Researcher: The target is a hemerythrin domain-containing protein from a Deltaproteobacteria bacterium: MRPRLLPTPAAAPSPLQALLDCHERIRRFCGGMLLLCEQPDPDDPRVVNTAERVARYLRVGLALHAQDEDESVTPRLLALALPDELLAALATQQDEHVTIEALRCEVVLGLERVVSHHTALPVVSMGHLTPLLLSHIDAEERLIFPHIPRLPQDEQQAILRELLARRQSP

The starting antibody Fv, numbered sequentially along each chain, is: VH: EVQLQQSGAELVKPGASVKLSCKASGYTFTHYIMYWVKQRPGQGPEWIGEINAGTGETKFNEKFKSKATLTVDKSSSTAYIQLSSLTSEDSAVYYCSSIDRLKRGLGGLDYWGQGTTLTVSS VL: DVVMTQTPKFLLVSAGDRVTITCKASQSVGDDIAWYQQKPGQSPKLLIYYAYFRQTGVPDRFTGSGYGTDFTFTISAVQAEDLAVYFCQQDSSSPLTFGGGTKLEIK

Co-folded model of the target and the binder:
Amino acid sequence: MRPRLLPTPAAAPSPLQALLDCHERIRRFCGGMLLLCEQPDPDDPRVVNTAERVARYLRVGLALHAQDEDESVTPRLLALALPDELLAALATQQDEHVTIEALRCEVVLGLERVVSHHTALPVVSMGHLTPLLLSHIDAEERLIFPHIPRLPQDEQQAILRELLARRQSP
Amino acid sequence: EVQLQQSGAELVKPGASVKLSCKASGYTFTHYIMYWVKQRPGQGPEWIGEINAGTGETKFNEKFKSKATLTVDKSSSTAYIQLSSLTSEDSAVYYCSSIDRLKRGLGGLDYWGQGTTLTVSS
Amino acid sequence: DVVMTQTPKFLLVSAGDRVTITCKASQSVGDDIAWYQQKPGQSPKLLIYYAYFRQTGVPDRFTGSGYGTDFTFTISAVQAEDLAVYFCQQDSSSPLTFGGGTKLEIK
Repeated sequence: MRPRLLPTPAAAPSPLQALLDCHERIRRFCGGMLLLCEQPDPDDPRVVNTAERVARYLRVGLALHAQDEDESVTPRLLALALPDELLAALATQQDEHVTIEALRCEVVLGLERVVSHHTALPVVSMGHLTPLLLSHIDAEERLIFPHIPRLPQDEQQAILRELLARRQSP
Repeated sequence: EVQLQQSGAELVKPGASVKLSCKASGYTFTHYIMYWVKQRPGQGPEWIGEINAGTGETKFNEKFKSKATLTVDKSSSTAYIQLSSLTSEDSAVYYCSSIDRLKRGLGGLDYWGQGTTLTVSS
Repeated sequence: DVVMTQTPKFLLVSAGDRVTITCKASQSVGDDIAWYQQKPGQSPKLLIYYAYFRQTGVPDRFTGSGYGTDFTFTISAVQAEDLAVYFCQQDSSSPLTFGGGTKLEIK
């Protein structure tokens, strides 16, 4: 039976809900990259402003989210008695994080050049990164995240504390 | 450079209506959403509502839905808020703020007008 | 509506002091929090979005943190030009709602 993905009661956020909120932010910034691809004029001030926000999110926010998964979630899931499906999903996640990291760096450099020098937008690398990110977070929500509520409650709260601590030390 | 220029201060009597304006320059007006915000002294701002400058579609905070009417004039790149049935509680500074549709959902409000002071006094 | 309770209402500090301002949301807003600076007689200026991202041109001394219901805004070493009212704003639920503000004064 799949765990429910509904939020916990409003007074106490859960690590699952925090990770889902991060994925919603990823989807919003993917939308931003798609819009930039449709209107790639580097001399338009609104394009430059949007490029700057997307670059900062990719540089900081996406990297922090990858750390949440790689350093806090995956090690704890590996301590459970795991179905083969989850082990395969975690292996795929790790492989995709390598590819996503390479594309993230390429897109960030391109967008930062748009901001600083009004060069052409990196539409090819954004076009590769966007669908990979969207399919990646969909798979995580389907295959990995349902196992987070199986962790003992103290381990779930430790994930949340680690997530918050990463964001307090920019 | 993006600028939002708001109309001058208004002194009006209770029960009257007033129309405040916000003229945009430095960007393509129809690509933006215009927000309106009320701020009374010593208080935080309150979101009144928004209008899509391209389509004319509006969305309101329910608190202000019967108080405020939002319109745009595309030819002059100007957004308007009309406030009706004024009371002393409507005395405030009113701000327009705009957001590029490309940035919708990507955080915060970047561009703000200078504010228009409305005083409702008998 | 999500109620944003901001504390303290006032701070009187010396230049170089560390300032901490908090906002508590009446329900979880995730990380959909922005922080604004409003200098006397001016419109609000966006400083922080998504709880911890600095807007372009905002100095490094301004930081934000938090998740869920409890959020913190910090000025690491206050300067004279930081005299302003600061407020948070949530963007998780309609209507958008703001904190009541914190007036920062410098001795």

Where does it sit?

Modeller: On a mostly helical, arginine-rich surface. VH CDR-H3 reaches from target R28 and F29 to R46 and R53, while VL covers R25, R56 and Y57. All structures and binding effects here are computed, not measured, and may be mistaken.

Researcher: The first round tries VH G105→V with VL G30→S, D31→E and Q55→A. What happens?

Modeller: The glycines graze target R28 and D21, D31 pairs with R25, and Q55 hydrogen-bonds to R53. Computed binding goes down sharply. No reliable pose emerges, so the cause stays unclear.

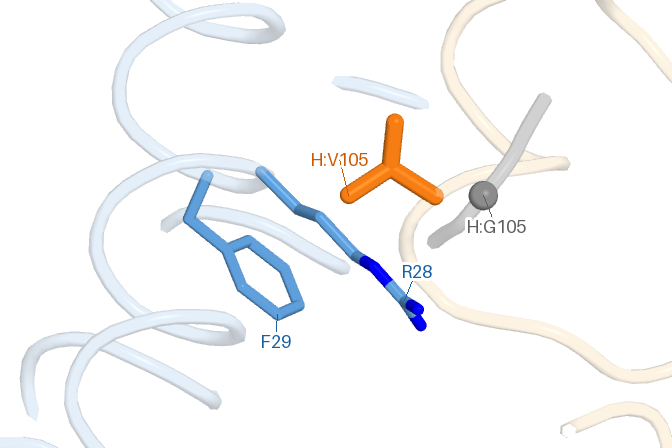
VH G105→V near target R28 and F29, with the old side chain gray, the new orange and target residues blue. These views use one predicted model apiece and draw its polar contacts as dashes; only those that persist from model to model count as bonds in the text.

Researcher: What about VH L106→P with VL S94→Y?

Modeller: L106 lies against target R28 and F29, its backbone bonding to R53; S94 has no lasting contact. The modelled interface improves, and both swaps enter the parent sequence. Proline keeps the bond and rests on R53, while Y94 finds no steady partner. A stiffer loop may help, but neither swap is tested alone.

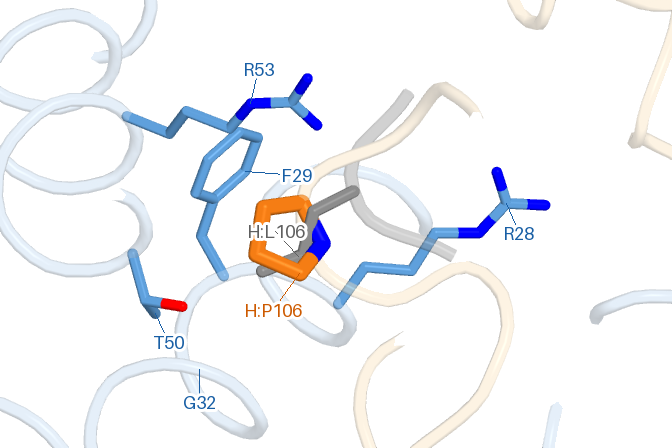
VH L106→P with target R28, F29 and R53.

Researcher: And VH Y32→F and R101→S, plus VL S28→K and F53→L?

Modeller: Y32 hydrogen-bonds to target Q39 and touches R46, R101 pairs with E38, S28 brushes D21, and F53 covers R56 and Y57. Predicted binding is much weaker, with no dependable pose. Losing a hydroxyl, a charge pair or an aromatic face could each contribute.

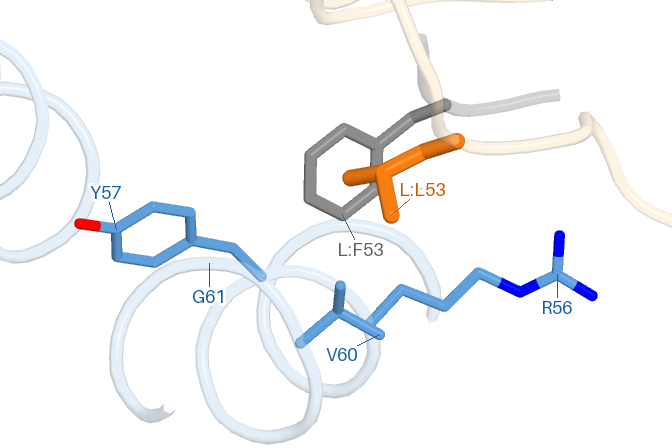
VL F53→L beside target R56, Y57 and V60.

Researcher: Suppose VH Y32→Q accompanies VL S28→L, D31→L and Y49→G?

Modeller: Y32, S28 and D31 have the contacts just described, and Y49 skims target R53 and R56. This design is far less likely to bind, by the model. Its placement is uncertain, and I cannot single out a swap.

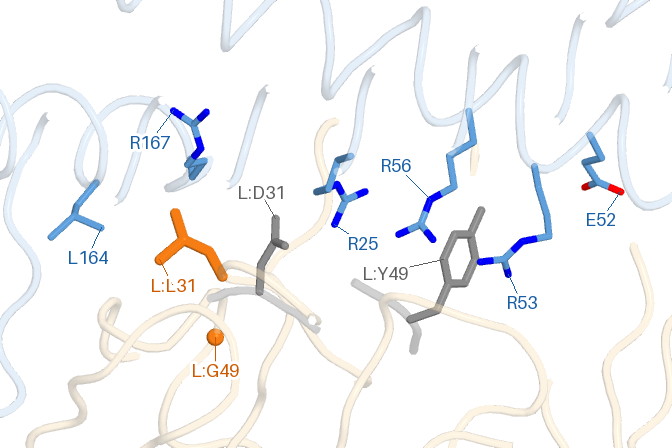
VL D31→L and Y49→G near target R25, R53 and R56.

Researcher: How do VH K103→S and L109→I fare?

Modeller: Neither old residue touches the target consistently in this parent. Computed binding goes up, so both stay. S103 grazes target R28, I109 makes no steady contact, and VH D100 gains a hydrogen bond to T50. Removing a positive charge near so many arginines plausibly helps, though isoleucine may matter too.

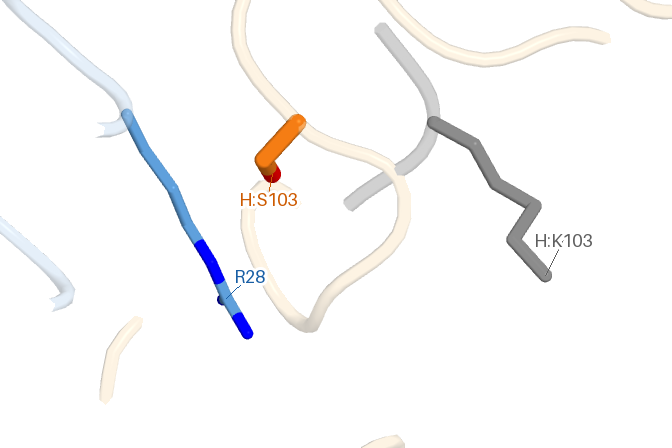
VH K103→S near target R28.

Researcher: Next, VH R101→V with VL Q55→N?

Modeller: R101 now leans on target L35, and Q55 lightly touches N49, R53 and R56. The modelled interface deteriorates badly, leaving no trustworthy pose. Both replacements are shorter, so lost reach is one possibility.

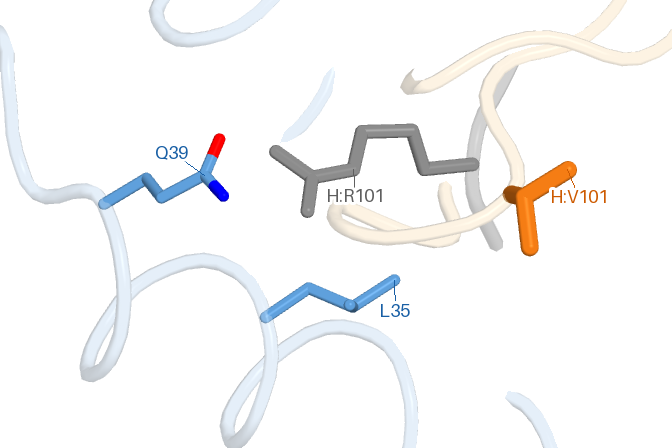
VH R101→V with target L35 and Q39.

Researcher: What follows from VH G105→D and G107→Q, with VL Q27→M and Y50→W?

Modeller: G105 brushes target R28, G107's backbone bonds to R53, Q27 has no regular partner, and Y50 lies on R25 and F29 while bonding to R28. Predicted binding is far weaker. D105 meets R28, Q107 bonds to R53, M27 reaches P7 and T8, and W50 keeps the packing without the bond. The pose moves, bringing VH R101 close to target R53, so repulsion may outweigh the added contacts.

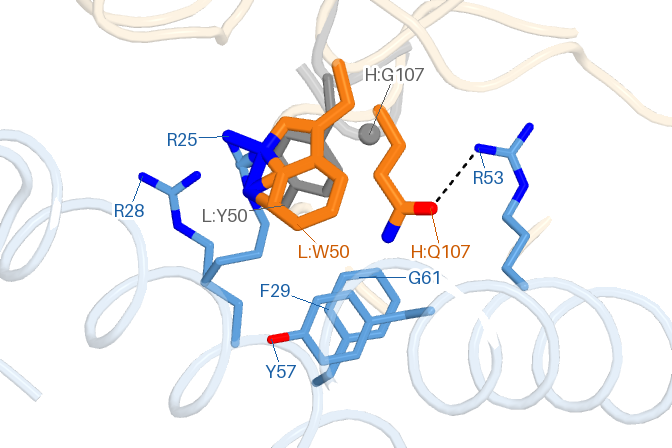
VL Y50→W and VH G107→Q among target R25, R28, F29 and R53.

Researcher: Consider VH G107→D with VL D31→F.

Modeller: The parent has G107's backbone bond to target R53 and D31's salt bridge to R25. The variant is more likely to bind, by the model, and becomes the parent sequence. D107 bridges both R25 and R53, while F31 rests against R167. The new acid seems to take over R25, leaving VL 31 free for nonpolar packing.

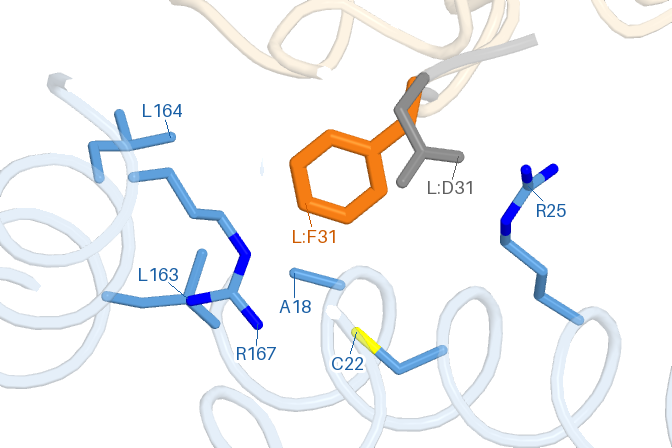
VL D31→F near target R25, L163 and R167.

Researcher: What if the acid moves, through VH G105→D and D107→G?

Modeller: G105 only skims target R28, whereas D107 holds those two salt bridges. Computed binding is essentially unchanged, and the parent stays. D105 pairs with R53 and G107 recovers its backbone bond, suggesting the acid can serve from either position.

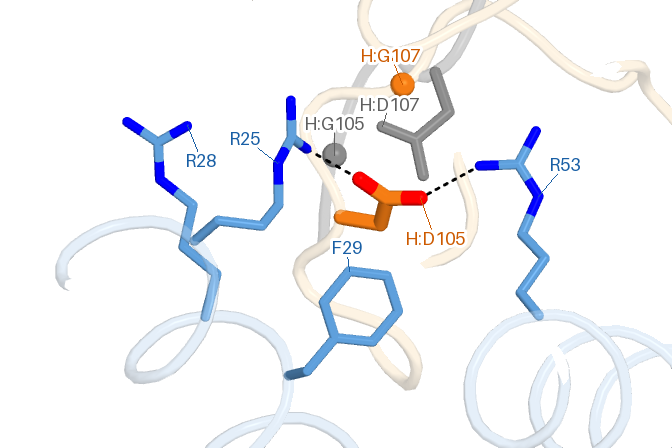
VH D107→G and G105→D with target R25, R28 and R53.

Researcher: And VH D100→G and L102→A, alongside VL G30→N and F31→V?

Modeller: D100 hydrogen-bonds to target N49, and L102 nestles against L35, R46 and T50. G30 grazes D21, and F31 touches R167. Predicted binding is much weaker, and no convincing pose remains. Shrinking three contacting side chains at once probably removes too much support.

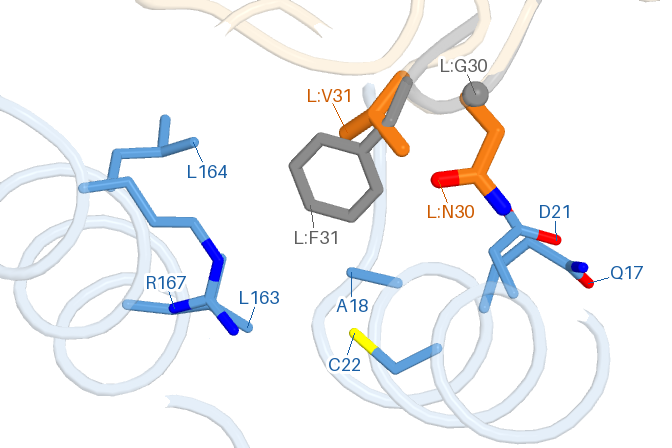
VL F31→V and G30→N near target D21, C22 and R167.

Researcher: How about VH G105→D, P106→L and D107→G, with VL Y49→E?

Modeller: G105 and P106 both brush target R28, D107 pairs with R25 and R53, and Y49 hydrogen-bonds to R56. The modelled interface improves, and all four carry forward. In a shifted pose, L106 covers R28, F29 and R53, G107's backbone bonds to R53, and E49 forms a salt bridge with R56. D105 only grazes R2 and R28. Moving the acid alone was neutral, so the leucine's packing, the new charge pair or both likely supply the gain.

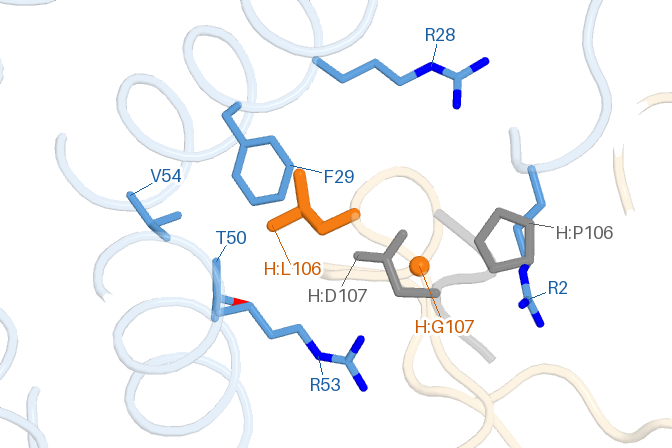
VH P106→L and D107→G with target R28, F29 and R53.

Researcher: What do VH I109→D and VL Q27→I do?

Modeller: I109 and Q27 make only glancing contact, with target R2 and A10 respectively. Predicted binding holds level, so neither swap is kept. Neither new residue finds a steady partner, and VL E49's salt bridge disappears without an evident net cost.

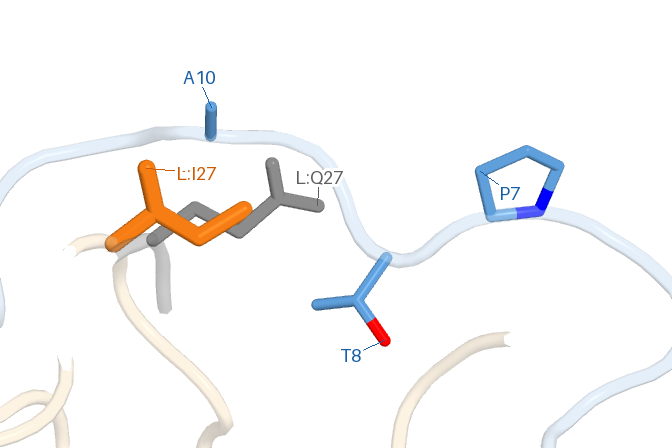
VL Q27→I near target P7, T8 and A10.

Researcher: And VH I109→N with VL Q27→F?

Modeller: From the same light contacts, computed binding stays about the same, and the parent stands. N109 skims target N49 and R53, and F27 lies on P7 and T8. VH S103 loses its hold on N49 and T50, perhaps offsetting that gain.

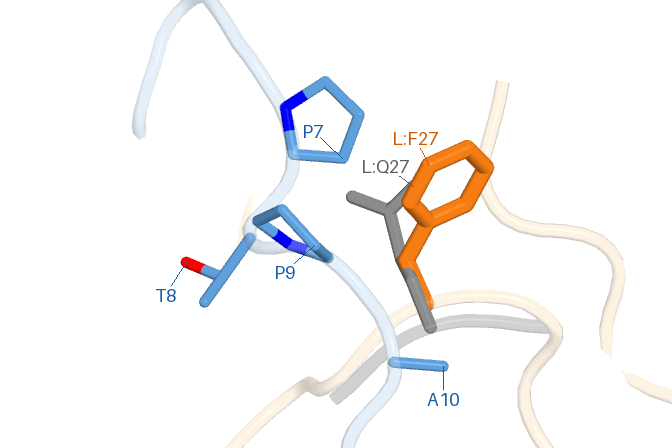
VL Q27→F beside target P7, T8 and P9.

Researcher: What about VH G108→Q with VL Y52→V?

Modeller: G108 brushes target R2 and R53, and Y52 sits against L64 and R167. The modelled interface is comparable, so the parent is retained. Q108 takes over G107's backbone bond to R53, and V52 keeps only R167, apparently a tolerable exchange.

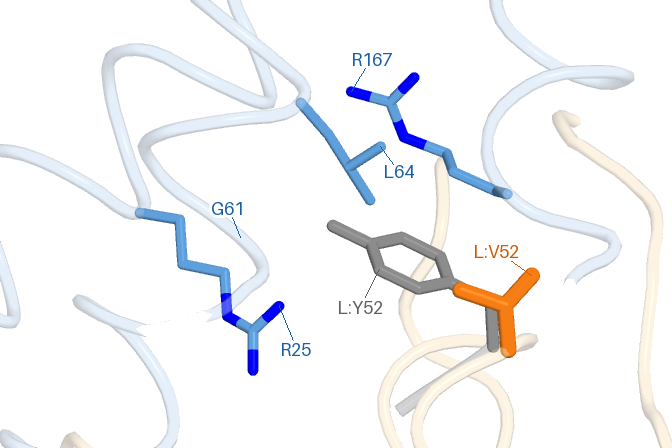
VL Y52→V with target L64 and R167.

Researcher: Which design comes out best overall?

Modeller: The round eleven design, with far stronger predicted binding than the start and a confidently modelled interface. It carries VH K103→S, G105→D and L109→I, and VL D31→F, Y49→E and S94→Y: VH: EVQLQQSGAELVKPGASVKLSCKASGYTFTHYIMYWVKQRPGQGPEWIGEINAGTGETKFNEKFKSKATLTVDKSSSTAYIQLSSLTSEDSAVYYCSSIDRLSRDLGGIDYWGQGTTLTVSS VL: DVVMTQTPKFLLVSAGDRVTITCKASQSVGFDIAWYQQKPGQSPKLLIEYAYFRQTGVPDRFTGSGYGTDFTFTISAVQAEDLAVYFCQQDSSYPLTFGGGTKLEIK

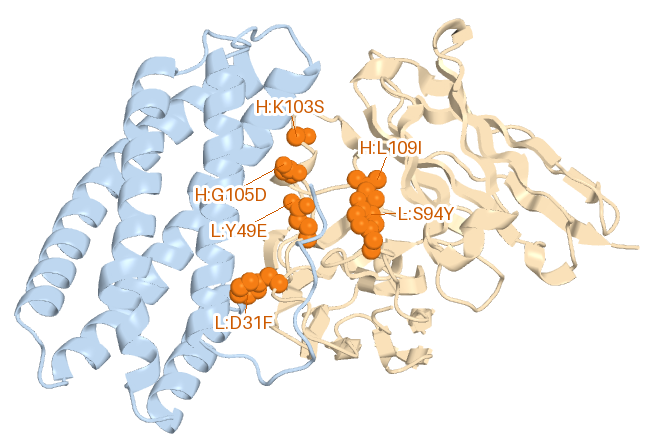
The final complex, with the target pale blue, the binder pale orange and side chains that differ from the start as orange spheres.

Researcher: So what does this target want?

Modeller: The predictions favor acids facing its arginines: VH D110 at target R53, VL D32 at R4 and VL E49 at R56. Polar VH D100 and S103 hydrogen-bond to target N49, and VH G107 offers its backbone to R53.

They also favor substantial nonpolar side chains. VH L102 covers target L35 and V47, and VH L106 covers R28 and F29, though proline works there in an earlier parent. In VL, aromatic F31 meets target A18, C22 and L163, Y50 meets R25, F53 meets Y57 and V60, and Y67 bonds to D21. VH 109 and VL 27 appear tolerant.

They suggest avoiding positive charge near target R53, and shrinking several contact residues together. Because swaps come in groups, each position's role remains an inference.